# Editing a minibinder against a transcriptional regulator

The target is a transcriptional regulator, or possibly one domain of it.

Target sequence: MQDLAELTTTTQSPPAPPSEMARSAEAAAAYLKTLAHEGRLMILCHLGSGEKSVGELENLLEIRQAAVSQMLARLREEGLVTTRREGKTIFYSLADENTYEVIGLLYRLFCSPEGKDTTRTSC

Starting binder sequence: MSKAEVKRKLEKNYDDVRDEARSLKKFYKKPFSKKGKYGHASLGLRRFILAFIKIMELFLEILKVQINAV

Modelled complex:
């Protein structure tokens, strides 16, 4: 559904009241502060290509499982990732619609093999 | 909420996001690649993080406009 984005980006209605503007800015700032962490951003980028287990993320980031788990717990607490259990393994994936779109776009632009031939990168 | 309270909240949000952007920028502004605090950063991941920093900087410009409008 694109009605919300159209209403917020193309409207010429009166500006929002100052208190509503502050609330929206506070929500956006909180969202950005949650994402503005090197390790959490790296996790989100890697999840841009699909779900991954903690072990896969541990290998991709080259850090201890405890550190990856702590960052995943924070992301799950904020609603940015979700889990799926398969046997003894837990897989994480992007949960939030806005985060999925933002991270997916950035992943396709900078991390996808098809997006940048000269770098041959994966996140 | 008073106009003064609105302005203070916007300024706090501005300061917080600015500080986070500066912290990330410290590690990713330079062209060479080094192992960061949380592991290896490929060129693609580096560019991804730099793009996110640009988004944060755009948000800061929007907040500045809002603060001046209060």
């Amino acid at each position: 559904m694109q009605d919300l984005a159209e209403l917020t980006t193309t409207t010429q209605s009166p500006p929002a009241p100052p208190s509503e503007m502050a609330r929206s800015a506070e929500a956006a700032a909180a969202y950005l502060k949650t994402l503005a962490h090197e390790g959490r951003l790296m996790i989100l980028c890697h999840l841009g290509s699909g779900e991954k287990s903690v072990g896969e993320l541990e290998n991709l980031l080259e850090i201890r499982q405890a550190a990856v788990s702590q960052m995943l717990a924070r992301l799950r607490e904020e609603g940015l990732v979700t889990t799926r259990r398969e046997g003894k393994t837990i897989f994480y994936s992007l949960a939030d619609e806005n985060t999925y779109e933002v991270i997916g776009l950035l992943y396709r632009l900078f991390c996808s093999p098809e997006g940048k031939d000269t770098t041959r990168t994966s996140c | 909420m008073s106009k003064a309270e609105v302005k203070r909240k916007l300024e706090k949000n501005y300061d917080d996001v600015r500080d986070e952007a500066r912290s990330l920028k410290k590690f990713y502004k330079k062209p060479f690649s080094k192992k960061g605090k949380y592991g290896h950063a490929s060129l693609g991941l580096r560019r991804f993080i730099l793009a996110f920093i640009k988004i944060m900087e755009l948000f800061l410009e929007i907040l500045k406009v809002q603060i001046n409008a209060v």

Every structure and binding outcome here is a computational prediction, and none has been measured.

## Leu24Trp

Problem: Does Leu24Trp raise binding?

Solution: It doesn't; predicted binding falls sharply, and the starting design remains the running best. Leu24, on the binder's first helix, rests against target Ala36 and Glu38. With tryptophan there, no reliable complex emerges, perhaps because the large ring lacks room.

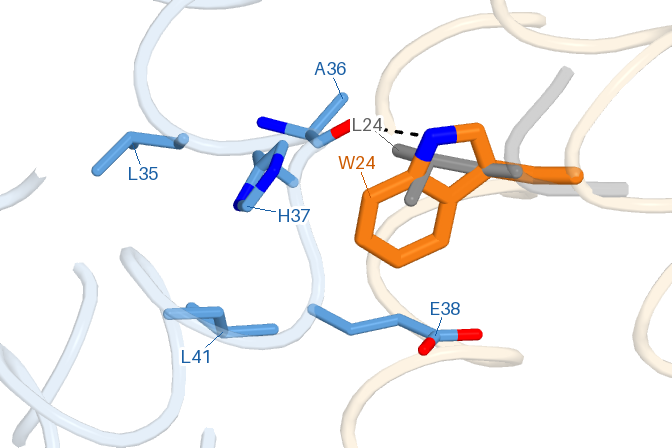
Leu24Trp, with the old side chain in gray, the new one in orange and target residues, including Ala36 and Glu38, in blue. These views use one predicted model apiece and draw its polar contacts as dashes; the description keeps to bonds found in a majority of the models.

## Lys35Arg/Phe52Trp

Problem: How should the Lys35Arg/Phe52Trp variant rank against the running best?

Solution: Far below it in predicted binding. The binder's loop residue Lys35 has no lasting contact, while Phe52, on its second helix, nestles among target Leu32, Leu35, Ala36 and Leu41. The variant cannot be placed with confidence. Crowding of this hydrophobic patch is plausible, but the effects of the two edits cannot be separated.

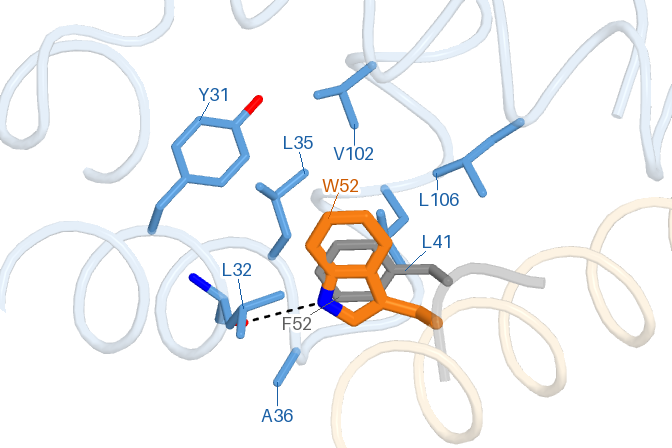
Phe52Trp among target Leu32, Leu35, Ala36 and Leu41.

## Phe59Met

Problem: Should Phe59Met go into the affinity-maturation round?

Solution: No; it is predicted to undermine binding severely. Phe59, on the binder's second helix, covers target Ala28, Ala29 and Leu32, and the methionine variant finds no convincing way to dock. Both side chains are hydrophobic, so shape may matter: a flat ring could cover small alanines better than a flexible chain.

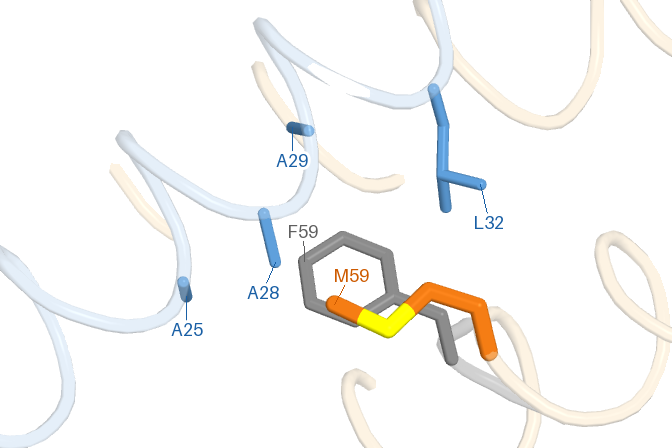
Phe59Met beside target Ala28, Ala29 and Leu32.

## Ile49Asn

Problem: Does Ile49Asn compromise binding?

Solution: Yes, modelled binding is weaker. Ile49, on the binder's second helix, leans on target Leu41. Asparagine offers that leucine a polar amide, probably a poor match, though the variant's placement is too uncertain to show its contacts.

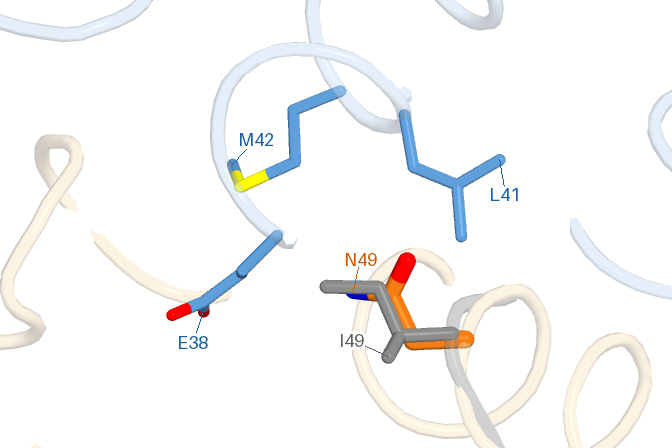
Ile49Asn near target Glu38, Leu41 and Met42.

## Glu20Phe

Problem: Does Glu20Phe improve binding?

Solution: It doesn't; computed binding is much lower. Glu20, on the binder's first helix, lies against target Ala36, and the edit leaves no dependable bound arrangement. A rigid ring may fit badly where a flexible, charged side chain can reach toward water.

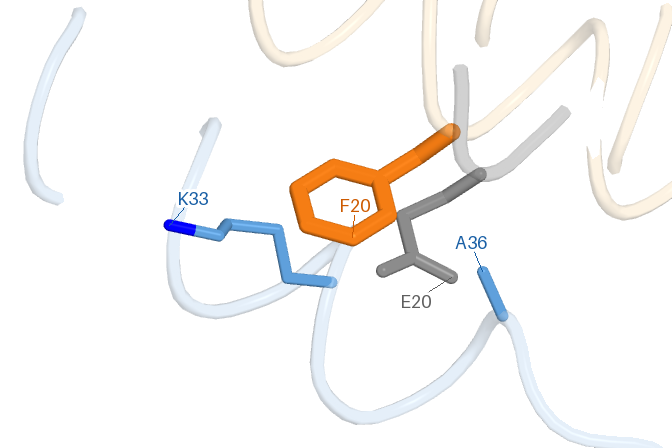
Glu20Phe with target Lys33 and Ala36.

## Tyr38Ser

Problem: Where does Tyr38Ser rank against the running best?

Solution: About level in predicted binding, so tyrosine stays. From the binder's loop, Tyr38 hydrogen-bonds to target His37 and also touches Glu38, Gly39 and Met71. Serine keeps none of this. New contacts elsewhere may compensate: binder Met1, Leu24 and Phe52 meet target Ser19, His37 and Leu106, respectively.

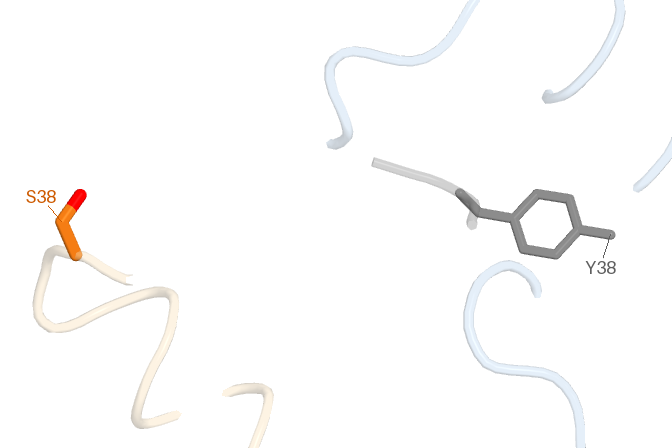
Tyr38Ser, with the old binder laid onto the new pose and no target residue near enough to draw.

## Leu45Ala

Problem: Does Leu45Ala belong in the affinity-maturation round?

Solution: It is optional; predicted binding hardly moves, and the edit is left out. Leu45, on the binder's second helix, touches target Met42, Cys45 and Cys123, whereas alanine reaches only Met42. The loss may be offset as binder Met1, Phe27 and Tyr38 pick up target Ser19, Glu38 and Leu61, respectively.

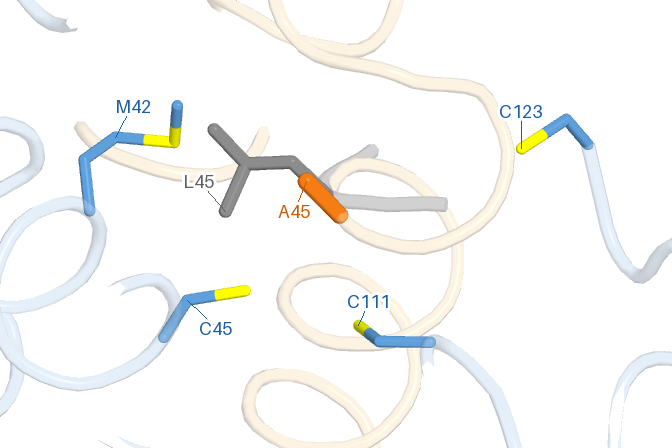
Leu45Ala facing target Met42, Cys45 and Cys123.

## Leu45Met

Problem: Does Leu45Met compromise binding?

Solution: It doesn't; it strengthens predicted binding, and this variant becomes the running best. Methionine keeps leucine's contacts with target Met42, Cys45 and Cys123 and adds His46, probably because its unbranched chain reaches farther. In the binder's loop, Tyr38 now meets target Met42, and Gly39 forms a backbone-to-backbone hydrogen bond with target Leu61.

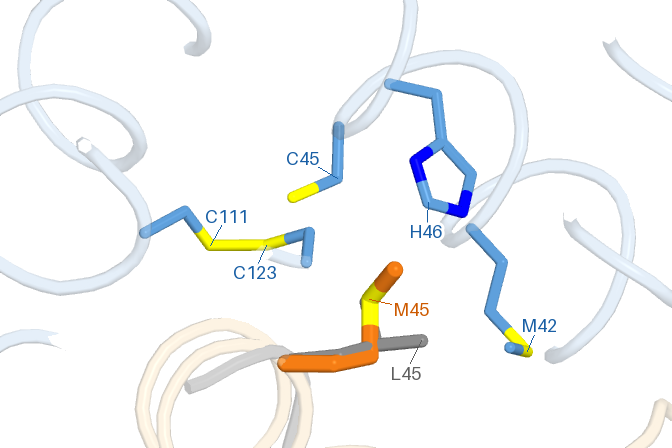
Leu45Met facing target Met42, Cys45, His46 and Cys123.

## Phe27Trp

Problem: Does Phe27Trp raise binding?

Solution: It does, by prediction, and it joins Leu45Met in the running best. Phe27, on the binder's first helix, has no consistent partner, but tryptophan lies against target Glu38 and Met42, its larger ring apparently spanning a gap. Binder Ile49 also gains target Met42, although the loop gives up its contact with target His37 and its hydrogen bond to target Leu61.

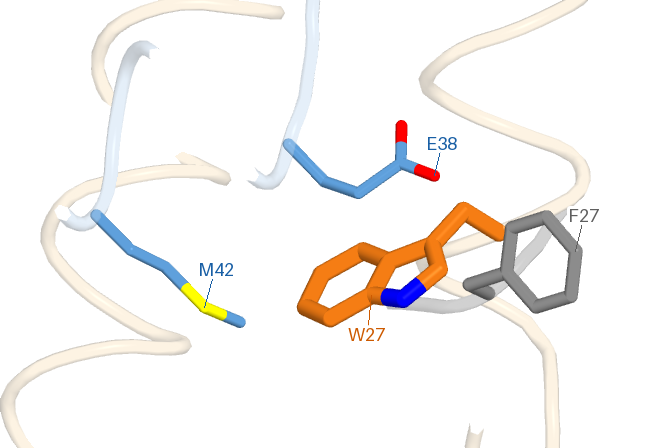
Phe27Trp beside target Glu38 and Met42.

## Gln66Asn

Problem: How should Gln66Asn rank against the running best?

Solution: Roughly level in modelled binding, and it is not carried forward. Near the end of the binder's second helix, either amide touches target Met21, so the extra length of glutamine seems to matter little.

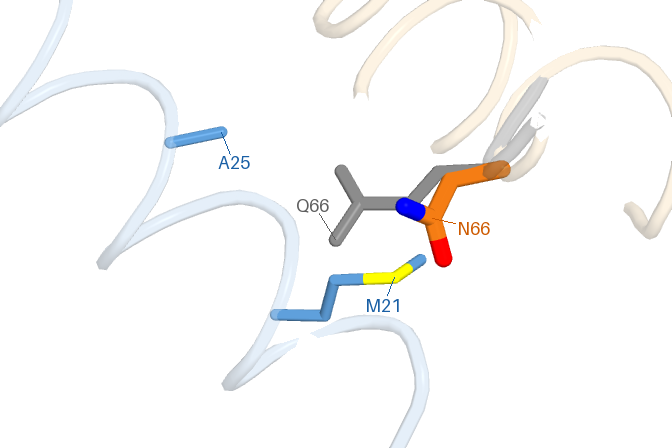
Gln66Asn near target Met21 and Ala25.

## Tyr38Arg/Met45Gln

Problem: Should Tyr38Arg/Met45Gln go into the affinity-maturation round?

Solution: No; it is expected to undermine binding badly. Arginine loses the tyrosine's contacts with target Glu38, Gly39, Met42, Ile63 and Met71, and glutamine retains only target Met42. Binder Trp27 also parts from that methionine, and binder Ser42 loses its hydrogen bond to the backbone of target Ser122. Since each position earlier tolerates a small residue, the trouble may be long polar side chains on a largely hydrophobic surface, though neither edit is tested alone.

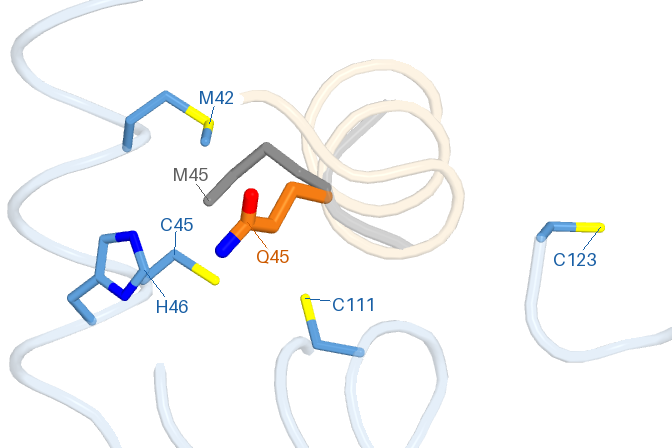
Met45Gln facing target Met42, Cys45, His46 and Cys123.

## Ile49Asn alongside Trp27 and Met45

Problem: Does Ile49Asn compromise binding when the binder carries Trp27 and Met45?

Solution: Yes, predicted binding is severely compromised. Ile49 now touches target Leu41 and Met42, and asparagine keeps only Leu41. Binder Leu24 also loses target His37, and the loop's added contacts with target His37 and Leu61 do not appear to compensate. Burying an amide without hydrogen-bond partners is a likely cost.

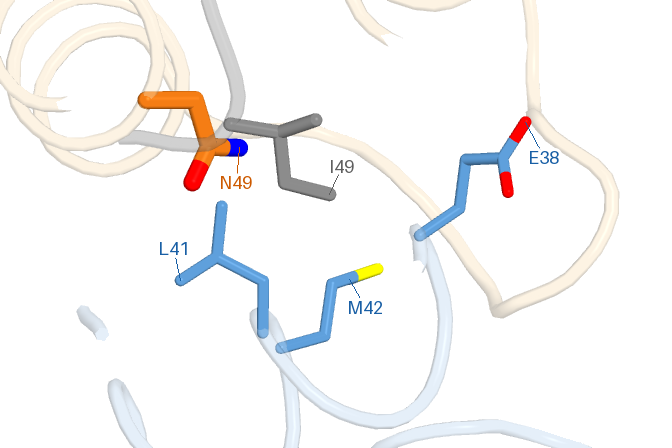
Ile49Asn with target Glu38, Leu41 and Met42.

## Glu20Gln/Arg47Val

Problem: Does Glu20Gln/Arg47Val increase binding?

Solution: It doesn't; computed binding drops steeply. In the running best, Glu20 touches target Lys33, and Arg47, on the second helix, touches target Phe110. Both replacements keep those partners, so the contacts don't explain the drop. Each edit removes a charge, which could matter, but neither can be singled out.

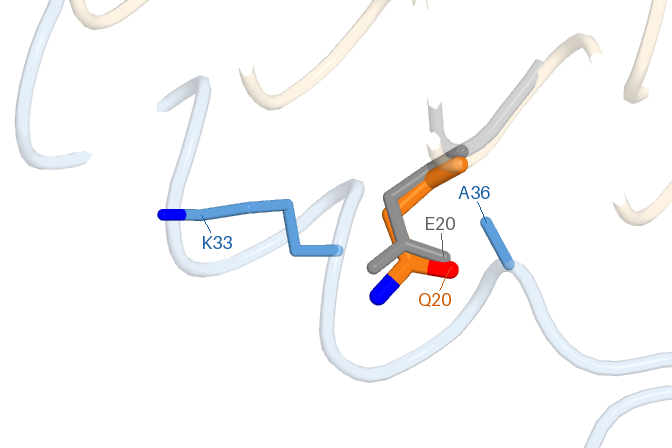
Glu20Gln near target Lys33 and Ala36.

## Arg8Ala/Gln66Asn

Problem: Where does Arg8Ala/Gln66Asn stand against the running best?

Solution: About level in predicted binding, and neither edit is kept. Position 8, on the binder's first helix, has no regular target partner as arginine or alanine, and Asn66 again preserves the contact with target Met21. Binder Phe48 gains target Tyr107 without evident benefit.

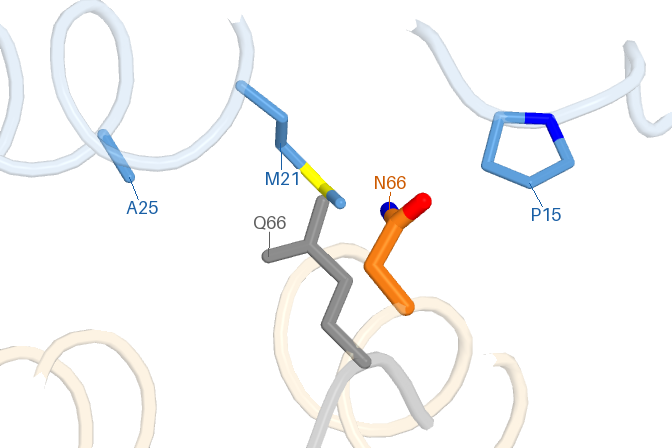
Gln66Asn with target Pro15, Met21 and Ala25.

## Phe52Asp/Leu63Gly

Problem: Is Phe52Asp/Leu63Gly one for the affinity-maturation round?

Solution: No; modelled binding suffers greatly, and no trustworthy complex forms. Aspartate puts a charge where Phe52 meets target Leu32, Leu35, Ala36 and Leu41. Binder Leu63 only grazes target Ala25, but glycine there could loosen the second helix. Either edit, or both, may be responsible.

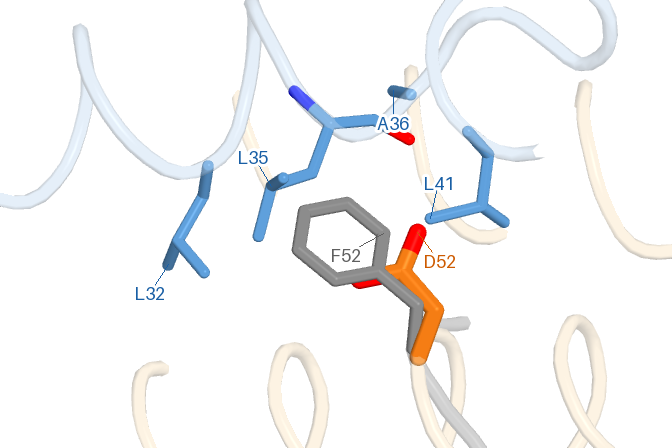
Phe52Asp among target Leu32, Leu35, Ala36 and Leu41.

## Ala51Gly/Ile55Leu

Problem: Does Ala51Gly/Ile55Leu compromise binding?

Solution: It doesn't; predicted binding strengthens, and both edits enter the running best. On the binder's second helix, Ala51 rests on target Phe110, while glycine only skims Leu106 and Phe110. A turn along, Ile55 just brushes target Leu32, while leucine settles against it. Binder Phe52 gains target Leu106, and binder Ser42 loses its hydrogen bond to target Ser122. The pair may let the helix seat more snugly, but neither edit can take the credit alone.

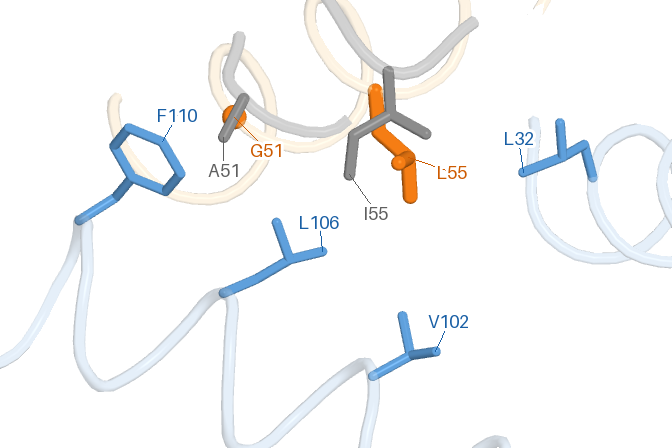
Ala51Gly/Ile55Leu opposite target Leu32, Val102, Leu106 and Phe110.

## Leu43Tyr/Ile49Thr

Problem: Does Leu43Tyr/Ile49Thr raise binding?

Solution: It doesn't; it lowers predicted binding a great deal. Position 43, on the binder's second helix, makes no stable contact either way. Threonine at 49 keeps target Leu41 but loses Met42, which binder Tyr38 also loses. A new salt bridge between binder Lys35 and target Glu62 does not rescue the variant. The resemblance to Ile49Asn points to the smaller, more polar threonine, though this pair cannot prove it.

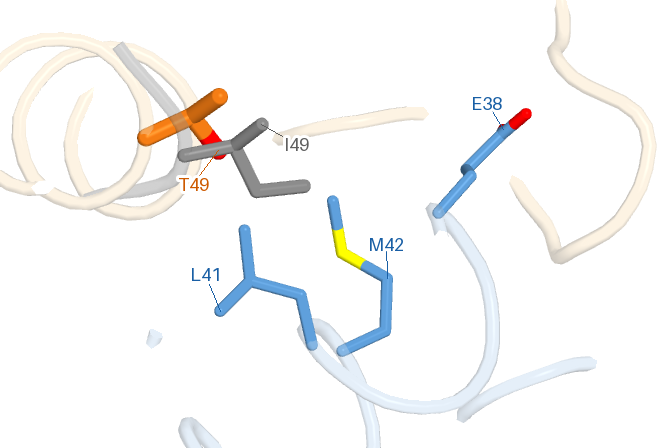
Ile49Thr near target Glu38, Leu41 and Met42.

## Phe52Val

Problem: How should Phe52Val rank against the running best?

Solution: Far below it in computed binding. Phe52 spans target Leu32, Leu35, Ala36, Leu41 and Leu106, whereas valine reaches only Leu41. Binder Trp27, Tyr38 and Ile49 all lose target Met42, despite gains elsewhere such as a salt bridge from binder Lys35 to target Glu62. Valine is hydrophobic but seems too small to fill this site.

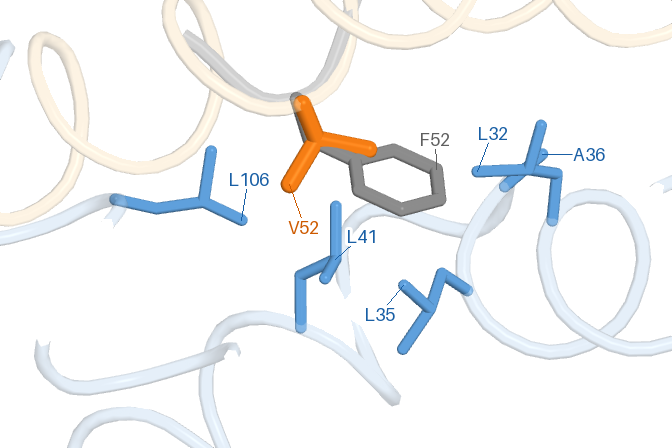
Phe52Val among target Leu32, Leu35, Ala36, Leu41 and Leu106.

## Lys9Phe/Asp16Glu

Problem: Should Lys9Phe/Asp16Glu go into the affinity-maturation round?

Solution: It is optional; predicted binding is about the same, and the pair is not adopted. On the binder's first helix, Lys9 scarcely reaches target Glu26, while phenylalanine lies against Ala22 and Glu26. Glutamate at 16 preserves aspartate's salt bridge with target Lys33. The added contact brings no clear gain in this combination.

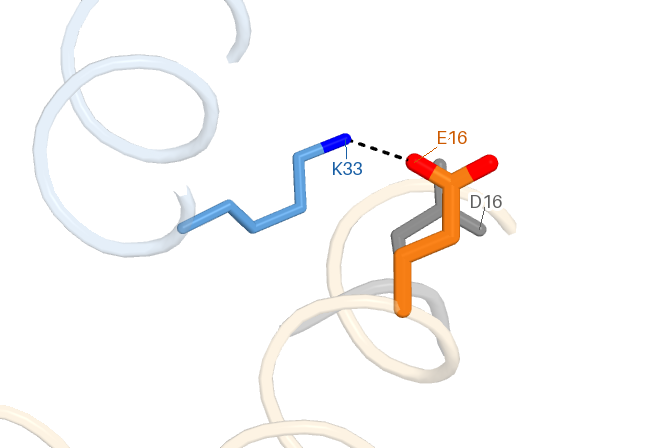
Asp16Glu beside target Lys33.

## The final design

The overall best carries Phe27Trp/Leu45Met/Ala51Gly/Ile55Leu. It is predicted to bind far better than the starting design, and its interface is modelled with confidence.

Final binder sequence: MSKAEVKRKLEKNYDDVRDEARSLKKWYKKPFSKKGKYGHASLGMRRFILGFIKLMELFLEILKVQINAV

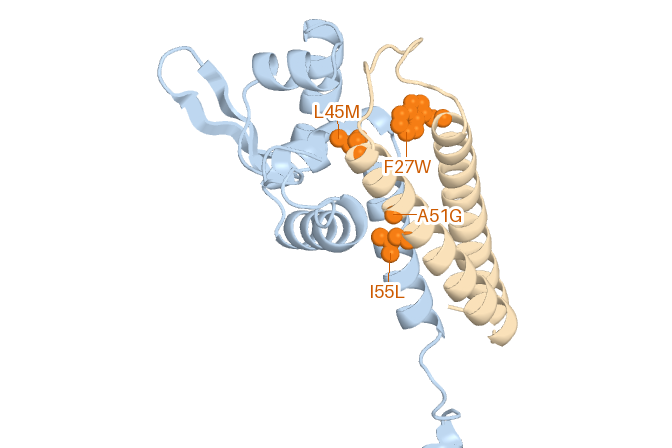
The whole final complex, with the target in pale blue, the binder in pale orange and side chains that differ from the start as orange spheres.

## What this target wants from a binder

The predictions favor a closely fitted hydrophobic face on the binder's second helix. At its center, Phe52 covers the target patch of Leu32, Leu35, Ala36, Leu41 and Leu106. To either side, Ile49 meets target Leu41 and Met42, and Phe59 lies over target Ala28, Ala29 and Leu32. Every variant that alters one of these binder residues ranks lower. Binder Phe48 also makes broad contact, though it is never varied.

Around that core, the predictions favor tryptophan at binder position 27, reaching target Glu38 and Met42, methionine at 45, extending to target His46, and Gly51 together with Leu55. An acidic residue at 16 maintains the salt bridge with target Lys33. Binder positions 8, 9 and 66 accept the replacements tried, and in the starting design 38 accepts serine and 45 accepts alanine.

The predictions argue against polar residues at binder position 49, a small side chain at 52, methionine at 59, tryptophan at 24 and phenylalanine at 20. With less certainty about the individual edits, they also disfavor tryptophan or aspartate at 52, Tyr38Arg/Met45Gln and Glu20Gln/Arg47Val. Overall, they favor keeping the core's shape and adding hydrophobic reach where there is room around target Met42.